# A nanobody against a Chloroflexota cyclic nucleotide-binding domain-containing protein

The surface covered by this nanobody lay on a cyclic nucleotide-binding domain-containing protein from Chloroflexota. It took in a helix and loop near the target's N terminus, a stretch of strands and their connecting turn, and one face of a helix near the C terminus. CDR2 lay mainly against the N-terminal part, while CDR3 reached all three regions.

Target sequence: MVEMMQQLEFTGGLPPHELDKLAAIASEVQFKSGEVIFREGDLGNRVYLIVEGQVALERHVPGRGRAVILTIGPGEICGWSALFSGQWKTSDARAVGPVRTIAIVAQNLLAACEADHDLGYLIMQRVATVIAGRLKSTRLQLLDIFASEPQLARKDA

Starting nanobody: QVQLVESGGGLVQAGGSLRLACIASGRTSIIKRMAWFRQAPGKEREFVAAINWARGLAYYGESVKGRFTISRDNAKNTVYLQMNRLKPEDTAVYFCAAAVLLYVNSMDPNQYDFWGQGTQVTVSS

The predicted pose of the binder on its target:
């Protein structure tokens, strides 16, 4: 477990004694191609670190079916909303091909962070950076949509 | 301000090899990750490979895994892409990119703050 975490960007920079604590609450979970990891609206209680493979974050769009919002790969975390007051997943997560993950129960991770504030700082700093990157990407995607559309001002408005 | 300049592109026969280089200049101390993306005519930009600058951890797109190797030389502020067993499908403009944030999606072009001009790679059958 610790050796696997050392190979992931999210955890690999952590001090060895902090990696030991994370390893004690982590388990390896695999998903087959096309398998759903979690669904939008689920009360998700786990976060997942991608060890190998790719995960598509998807939403159902009325009239269009399932749309891929974002694809994430090795070293990245998904399901992190379970660490905060967001008690439900905000998208579906689907394995694009075979996926290997490290899964941690969110309550156990929070308890470990509360018991060791040095670990808590390091984990929450990383999670905050993930959120900031997701926000940046969403904003840039919206700007691309506006740039590629005809003028949005309506003549009859 | 970070500037990225790619080199090493060209024409090569299928099955051949090329080595791309990307030299970073300016405020290179803020760089946390570097990556290669590629774009074929009429297609969207595709993730090729990324490397964590400090730790050298590398990630690859599925279509190039096992054939391409990303590496870096921190002293020269340079990232390399060794491309082996090239296929006609690898024909594209290859772009170097740099990010100032870690822990974000390495395959998402929107996570990269600085981009090179691109270098053409053409693989003939």
């Amino acid at each position: 477990m610790v050796e696997m975490m050392q190979q992931l960007e999210f955890t690999g920079g952590l001090p060895p004694h902090e990696l030991d604590k994370l390893a004690a609450i982590a388990s390896e979970v695999q998903f087959k191609s096309g398998e759903v990891i979690f669904r939008e609206g689920d009360l998700g209680n786990r976060v997942y670190l991608i060890v190998e493979g790719q995960v598509a974050l998807e939403r159902h769009v009325p009239g269009r079916g399932r749309a891929v919002i974002l694809t994430i790969g090795p070293g990245e975390i998904c399901g992190w909303s379970a660490l905060f007051s967001g008690q439900w997943k905000t998208s579906d997560a689907r394995a694009v091909g075979p996926v290997r993950t490290i899964a941690i129960v969110a309550q156990n991770l929070l308890a470990a962070c509360e018991a060791d504030h040095d670990l808590g700082y390091l984990i929450m700093q990383r999670v905050a950076t993930v959120i900031a990157g997701r926000l940046k990407s969403t904003r840039l995607q919206l700007l691309d949509i506006f740039a590629s559309e005809p003028q949005l001002a309506r003549k009859d408005a | 301000q970070v500037q990225l300049v790619e080199s090493g592109g060209g024409l090569v026969q299928a099955g051949g090899s090329l080595r791309l280089a990307c030299i970073a200049s300016g405020r290179t101390s803020i760089i946390k990750r570097m990556a290669w993306f590629r774009q074929a005519p009429g297609k969207e930009r595709e993730f090729v490979a990324a490397i964590n600058w400090a730790r050298g951890l590398a990630y690859y797109g599925e279509s190039v895994k096992g054939r391409f190797t990303i590496s870096r030389d921190n002293a020269k502020n340079t990232v390399y892409l060794q491309m082996n067993r090239l296929k006609p499908e690898d024909t594209a403009v290859y772009f170097c990119a740099a990010a100032v944030l870690l822990y974000v999606n390495s395959m998402d072009p929107n996570q990269y703050d600085f981009w090179g001009q691109g270098t053409q790679v053409t693989v003939s059958s």

All structures and outcomes here were computed by structure prediction and may differ from real binding. Residues are numbered sequentially along each chain, without an antibody numbering scheme. Every mutation was in the binder, and each mutant was made from and compared with the working design, the best one up to that point.

## 1. p.Arg55Ser/p.Tyr103Arg

Arg55 in CDR2 hydrogen-bonded to the backbone of target Gln6 and Gly12. Tyr103 in CDR3 sat among target Glu9, Phe10, Arg126 and Thr129, with hydrogen bonds to Glu9 and Arg126. The variant, assessed against the target, showed a large loss in predicted affinity and was dropped.

It could not be placed reliably on the target. An arginine beside target Arg126 might be repelled, but the pairing left the responsible mutation uncertain.

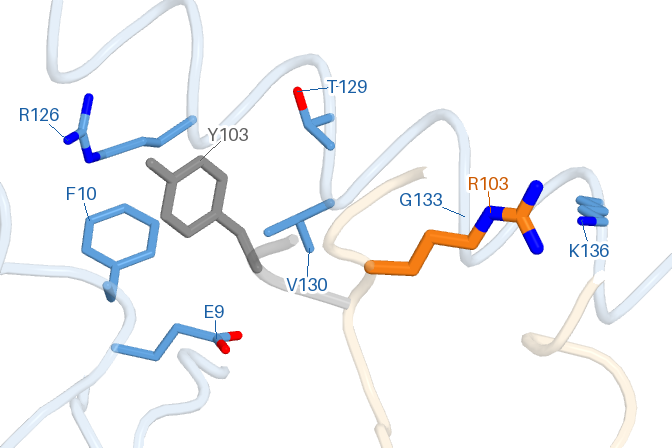
The p.Tyr103Arg site laid onto the earlier design's pose near target Glu9, Phe10, Arg126 and Thr129, with the old side chain gray, the new one orange and target residues blue. The close-ups each come from a single predicted structure, whose polar contacts are dashed; a bond that most other predictions lack is treated as absent in the text.

## 2. p.Arg55Tyr

Here Arg55 alone was replaced, at the spot where it rested on target Gly12 and bonded to the nearby backbone. Versus the working design, p.Arg55Tyr was predicted to bind far worse and was discarded.

No dependable pose emerged. Possibly a broad, rigid ring could not fit where the flexible arginine had lain.

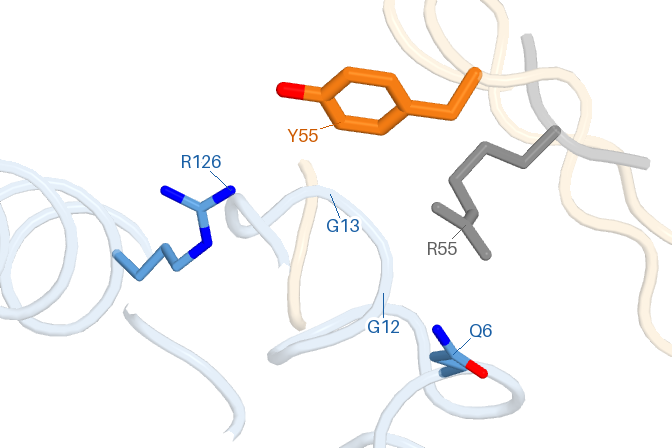
The p.Arg55Tyr site with target Gln6, Gly12, Gly13 and Arg126.

## 3. p.Leu101Met/p.Asn105Asp

In CDR3, Leu101 leaned on target Thr129, while Asn105 bonded to the backbone of target Thr71 and contacted Ile72 and Glu76. Modelled in complex with the target, this variant seemed no different as a binder and was not kept.

Met101 made no lasting contact. Asp105 formed a salt bridge with target Arg134 but also sat near the negative charge of target Glu76, so gains and costs may have cancelled.

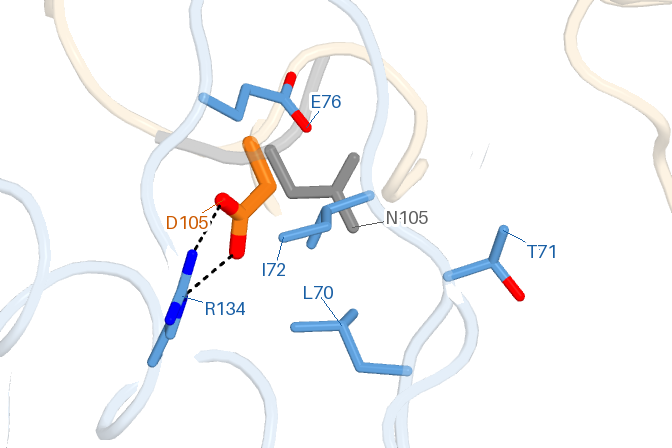
The p.Asn105Asp site with target Leu70, Thr71, Ile72, Glu76 and Arg134.

## 4. p.Tyr59Phe

Tyr59 in CDR2 lay against target Pro74 and Gly75 and hydrogen-bonded to the backbone of target Glu9. Variant p.Tyr59Phe showed a loss in computed affinity and was set aside.

Its position on the target was uncertain. Phenylalanine lacks only tyrosine's hydroxyl, which suggested that the bond to the target backbone helped anchor the nanobody.

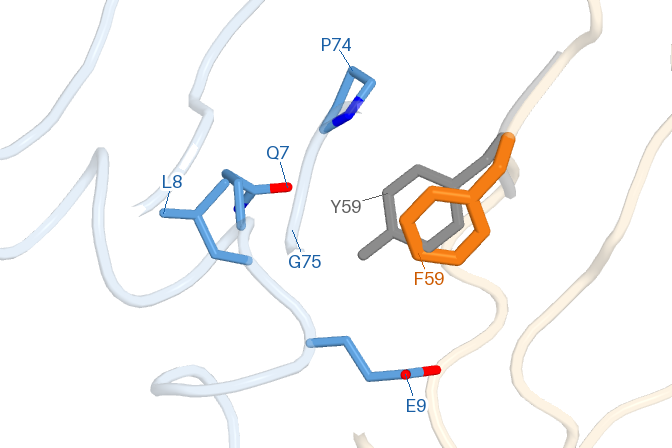
The p.Tyr59Phe site with target Leu8, Glu9, Pro74 and Gly75.

## 5. p.Asn110Tyr

Asn110 in CDR3 rested against Ser137 and Leu140 on the target's C-terminal helix. Compared with the working design, p.Asn110Tyr was predicted to bind better, and it became the new working design.

Tyr110 kept those contacts, extended to target Gln141 and Asp144, and hydrogen-bonded to Asp144. The ring probably covered more of the helix while its hydroxyl reached a partner too distant for asparagine.

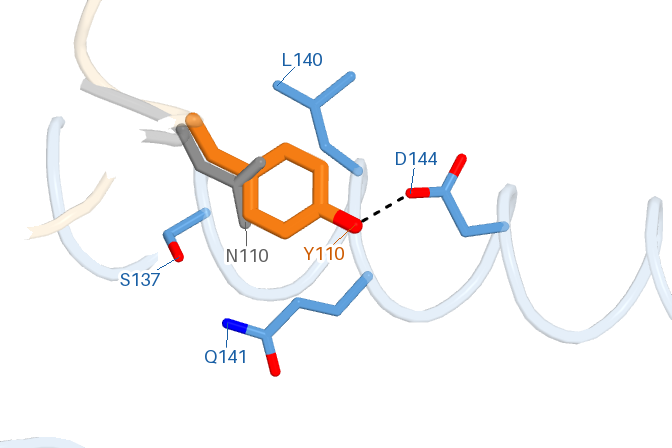
The p.Asn110Tyr site with target Ser137, Leu140, Gln141 and Asp144.

## 6. p.Met107Tyr

Met107 in CDR3 lay across target Gln54, Thr71 and Ile72. The modelled p.Met107Tyr variant appeared to bind about as well, so methionine stayed.

Tyr107 touched target Gln54 and Gly73, giving up Thr71 and Ile72. This looked like an even exchange of packing, with no new hydrogen bond.

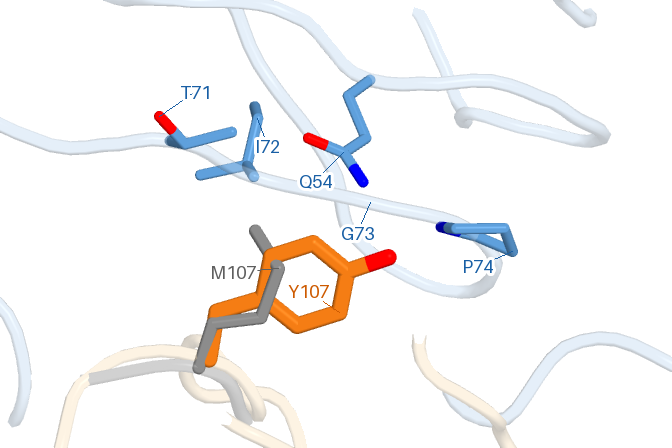
The p.Met107Tyr site with target Gln54, Thr71, Ile72 and Gly73.

## 7. p.Ser106Arg

Ser106 in CDR3 held target Glu76 only through a hydrogen bond from its own backbone. Variant p.Ser106Arg brought a gain in predicted affinity and was carried forward.

Arg106 retained that bond, formed salt bridges with target Glu9 and Glu76, and bonded to the backbone of target Pro74. Binder Tyr103 and Asn105 lost backbone hydrogen bonds, although Asn105 gained another bond to Glu76. A long, positive side chain between the acidic residues apparently outweighed those losses.

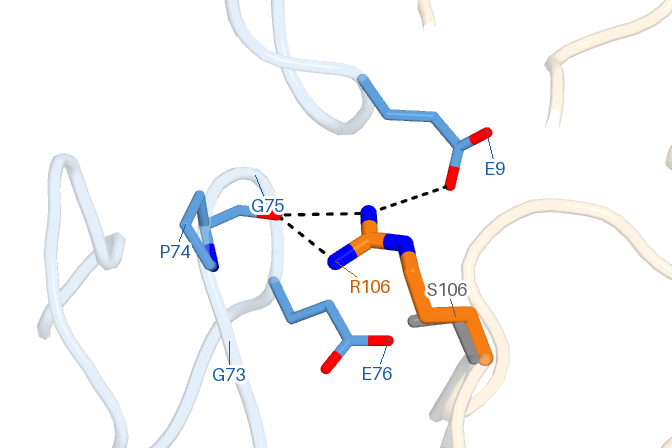
The p.Ser106Arg site with target Glu9, Pro74 and Glu76.

## 8. p.Arg106Leu

This mutation replaced the arginine that linked target Glu9, Pro74 and Glu76. Against the working design, p.Arg106Leu was expected to bind far worse, and Arg106 was retained.

Leu106 only grazed target Pro74 and Glu76. The backbone bonds of binder Tyr103 and Asn105 returned, but a hydrophobic side chain presumably had little to offer the charged glutamates.

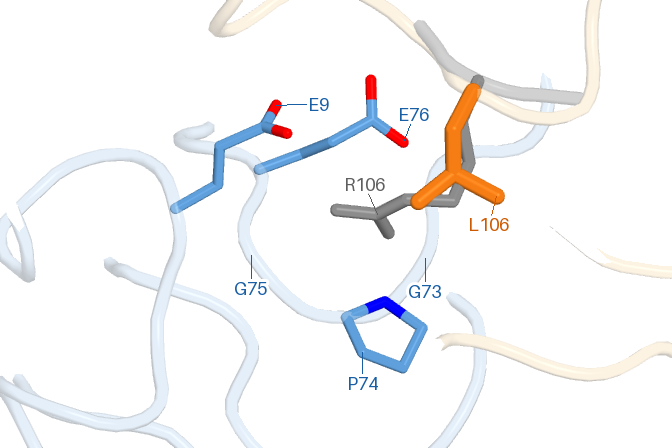
The p.Arg106Leu site with target Glu9, Pro74 and Glu76.

## 9. p.Tyr103Ile

Tyr103 nestled among target Glu9, Phe10, Arg126 and Thr129 and hydrogen-bonded to Arg126. In the modelled complex, p.Tyr103Ile seemed a much weaker binder and was rejected.

Ile103 touched the same residues without the hydrogen bond. Binder Tyr59 also lost its bond to target Glu9, and binder Arg55 and Val104 lost packing. The tyrosine's shape and hydroxyl may therefore have steadied the surrounding interface.

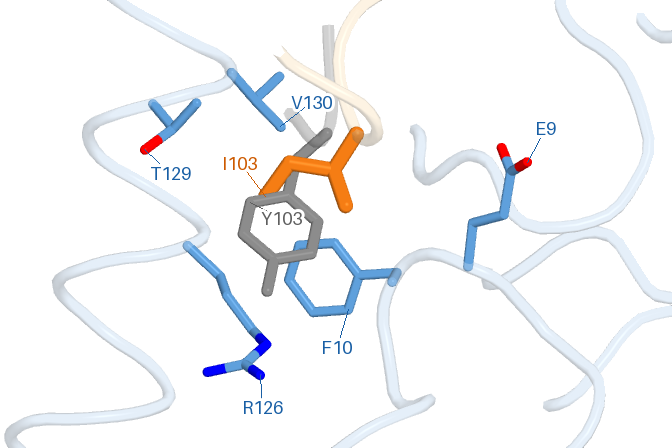
The p.Tyr103Ile site with target Glu9, Phe10, Arg126 and Thr129.

## 10. p.Leu57Thr/p.Leu102Lys

Leu57 in CDR2 touched target Gln7, and Leu102 in CDR3 touched target Glu9. The double variant showed a loss in predicted affinity and was not adopted.

Thr57 scarcely reached Gln7. Lys102 merely brushed target Thr129 and formed no salt bridge with Glu9, while binder Tyr59 stopped packing against Glu9. Looser packing was a plausible cause, though the mutations' separate effects were unknown.

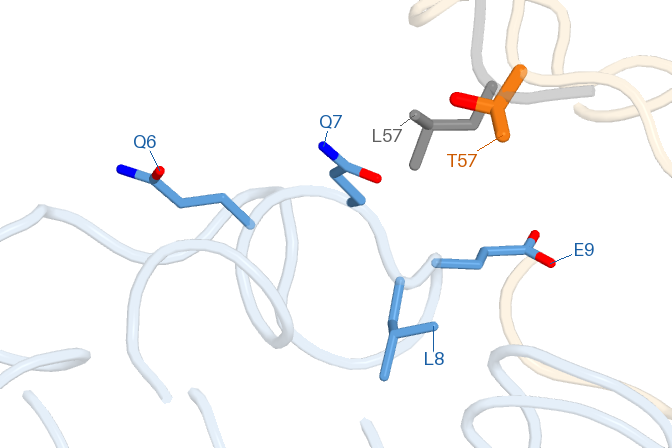
The p.Leu57Thr site with target Gln6, Gln7, Leu8 and Glu9.

## 11. p.Tyr110Asp

Tyr110 covered target Ser137, Leu140, Gln141 and Asp144, with a hydrogen bond to the last. Relative to the working design, p.Tyr110Asp was predicted to bind worse, so tyrosine stayed.

Asp110 touched target Leu140 and bonded through its backbone to target Lys136. It was probably too short to cover the helix, and its charge would be a poor match for target Asp144.

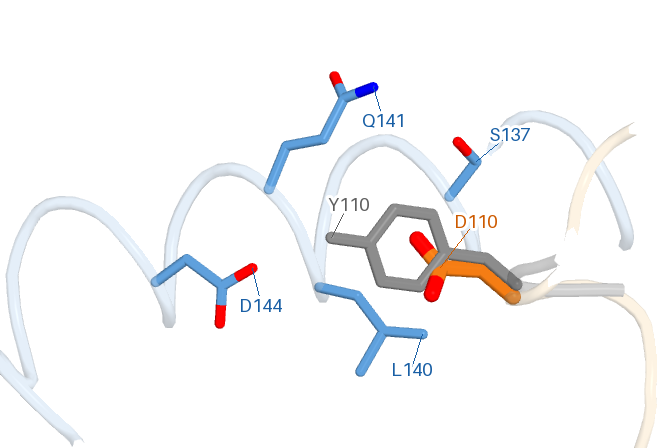
The p.Tyr110Asp site with target Ser137, Leu140, Gln141 and Asp144.

## 12. p.Arg33Leu

Arg33 in CDR1 formed a salt bridge with target Glu9. The p.Arg33Leu variant, modelled with the target, was seemingly a weaker binder and was dropped.

Leu33 had no consistent partner, and binder Tyr59 and Leu102 no longer packed against Glu9. Besides offsetting the glutamate's charge, the salt bridge may have positioned it for these neighbours.

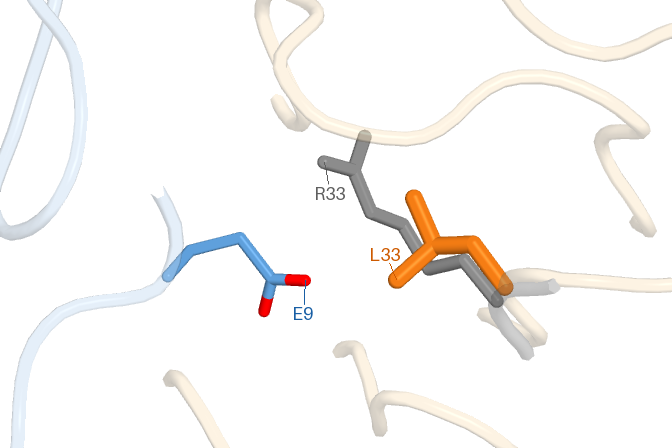
The p.Arg33Leu site with target Glu9.

## 13. p.Tyr59Ala/p.Tyr110Gln

Tyr59 bonded to the backbone of target Glu9 and lay against Glu9 and Pro74, while Tyr110 spanned the target helix from Ser137 to Asp144. This variant showed a large loss in computed affinity and was discarded.

No trustworthy pose was found. Removing tyrosines from separate parts of the interface plausibly loosened both, in line with mutants 4 and 11, but their shares could not be separated.

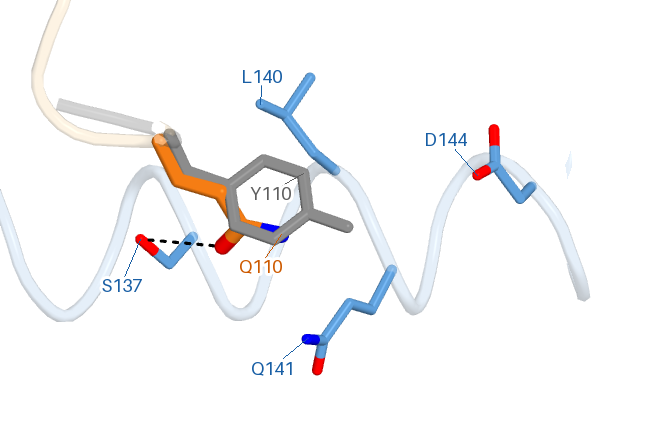
The p.Tyr110Gln site with target Ser137, Leu140, Gln141 and Asp144.

## 14. p.Leu102Asn

Leu102 packed against target Glu9. Versus the working design, p.Leu102Asn was predicted to bind about equally well and was not taken up.

Asn102 made only glancing contact with target Glu9 and Thr129, suggesting that the leucine's packing contributed little.

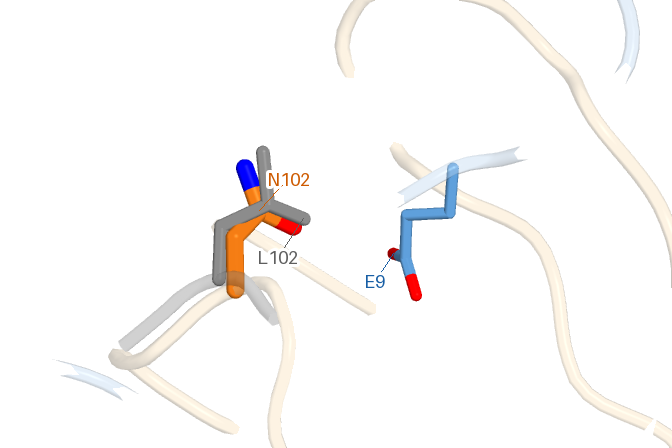
The p.Leu102Asn site with target Glu9.

## 15. p.Asn105Ser/p.Met107Tyr

By now Asn105 touched target Leu70 and hydrogen-bonded to target Glu76 and the Thr71 backbone, while Met107 touched only Thr71. Modelled in complex, the variant appeared to be a stronger binder and became the working design.

Ser105 kept the Leu70 and Thr71 contacts but released Glu76. Tyr107 hydrogen-bonded to target Gln54 and lay against Gln54, Thr71 and Gly73. Binder Leu57 and Asp108 also gained packing, while Val104 lost it. Since p.Met107Tyr alone had been neutral in mutant 6, Ser105 or the since-added Arg106 may have helped the ring settle, but neither mutation could be credited alone.

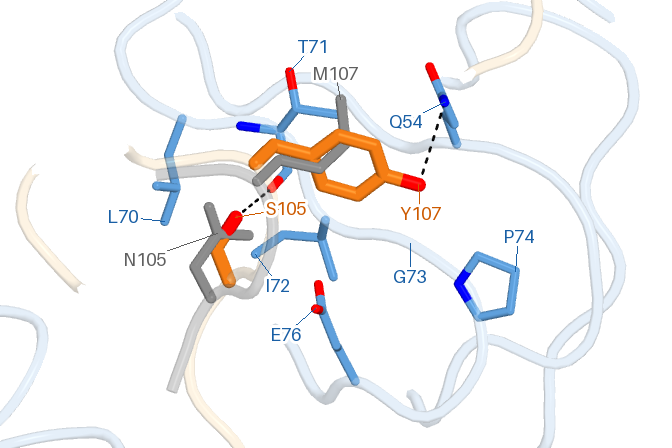
The p.Asn105Ser/p.Met107Tyr sites with target Gln54, Leu70, Thr71, Gly73 and Glu76.

## 16. p.Arg55Ser

Arg55 still rested on target Gly12 and bonded to the backbone of target Gln6 and Gly12. Variant p.Arg55Ser showed essentially no change in predicted affinity, and arginine stayed.

Ser55 had no stable contact, so those bonds appeared dispensable here. That pointed to ring bulk as the problem in mutant 2 and to p.Tyr103Arg in mutant 1, although the working design had changed since then.

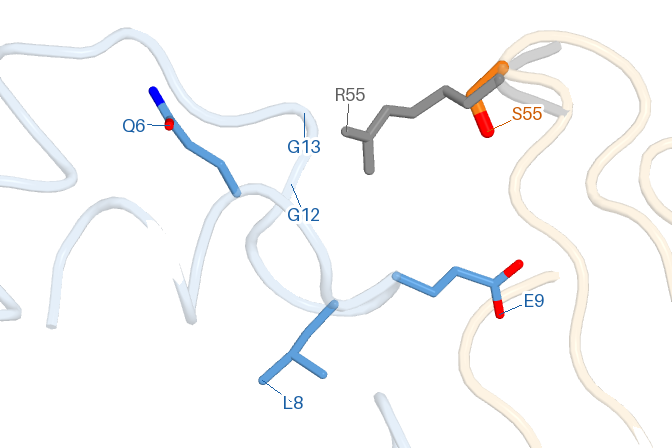
The p.Arg55Ser site with target Gln6, Gly12 and Gly13.

## 17. p.Arg106Tyr

Arg106 paired with target Glu9 and Glu76 and bonded to the backbone of target Pro74. Compared with the working design, p.Arg106Tyr was expected to bind worse and was set aside.

Tyr106 kept hydrogen bonds to target Pro74 and Glu76 and packed against them and Gly73, but the salt bridges were gone. Those retained contacts may explain why the loss was smaller than with leucine, while the positive charge still seemed to matter.

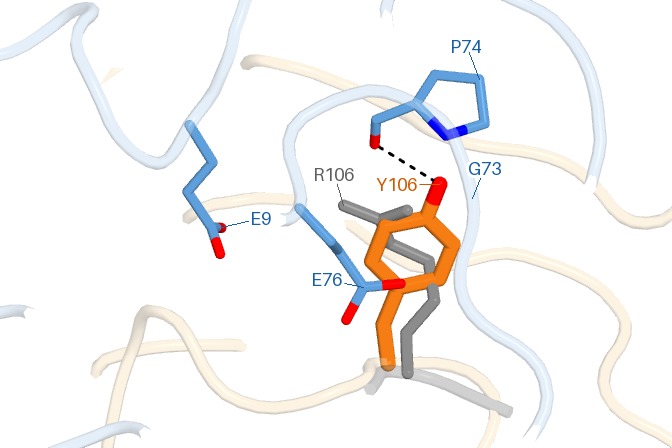
The p.Arg106Tyr site with target Glu9, Gly73, Pro74 and Glu76.

## 18. p.Leu102Ile

Leu102 still lay against target Glu9. The modelled p.Leu102Ile variant seemed no different as a binder, so leucine remained.

Ile102 made the same contact, consistent with a tolerant position.

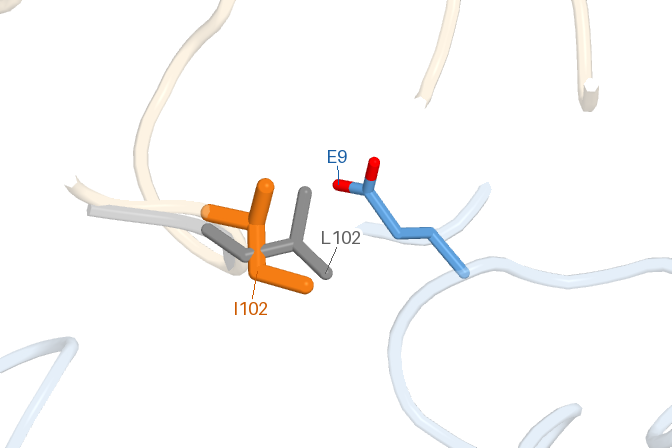
The p.Leu102Ile site with target Glu9.

## The final design and what the target wanted

The best design overall was mutant 15, which differed from the start by p.Asn105Ser/p.Ser106Arg/p.Met107Tyr/p.Asn110Tyr, all in CDR3. It was predicted to bind far better than the starting nanobody, with a confidently modelled interface.

Final nanobody: QVQLVESGGGLVQAGGSLRLACIASGRTSIIKRMAWFRQAPGKEREFVAAINWARGLAYYGESVKGRFTISRDNAKNTVYLQMNRLKPEDTAVYFCAAAVLLYVSRYDPYQYDFWGQGTQVTVSS

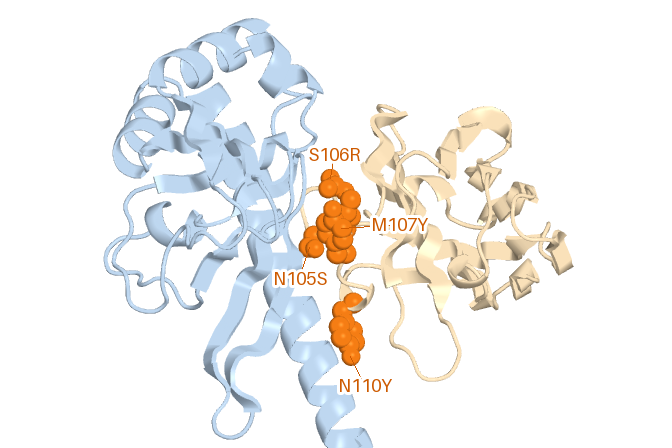
The whole final complex, with the target pale blue, the binder pale orange and side chains that differ from the start as orange spheres.

The predictions favored positive charge at the target's acidic patch, with binder Arg33 pairing with target Glu9 and binder Arg106 bridging Glu9 and Glu76. They also favored tyrosines that both packed and hydrogen-bonded: binder Tyr59 at the target's Glu9 backbone, Tyr103 beside target Phe10 and Arg126, and Tyr110 along the target helix to Asp144. Binder Tyr107, facing target Gln54, was favored in combination with Ser105 in a design already carrying Arg106.

Binder position 102 accepted asparagine or isoleucine, and position 55 accepted serine, without a predicted gain. The predictions argued against removing the charge at binder positions 33 or 106, losing the hydroxyl-bearing rings at 59 or 103, placing a short acidic side chain at 110, or putting a tyrosine ring at 55.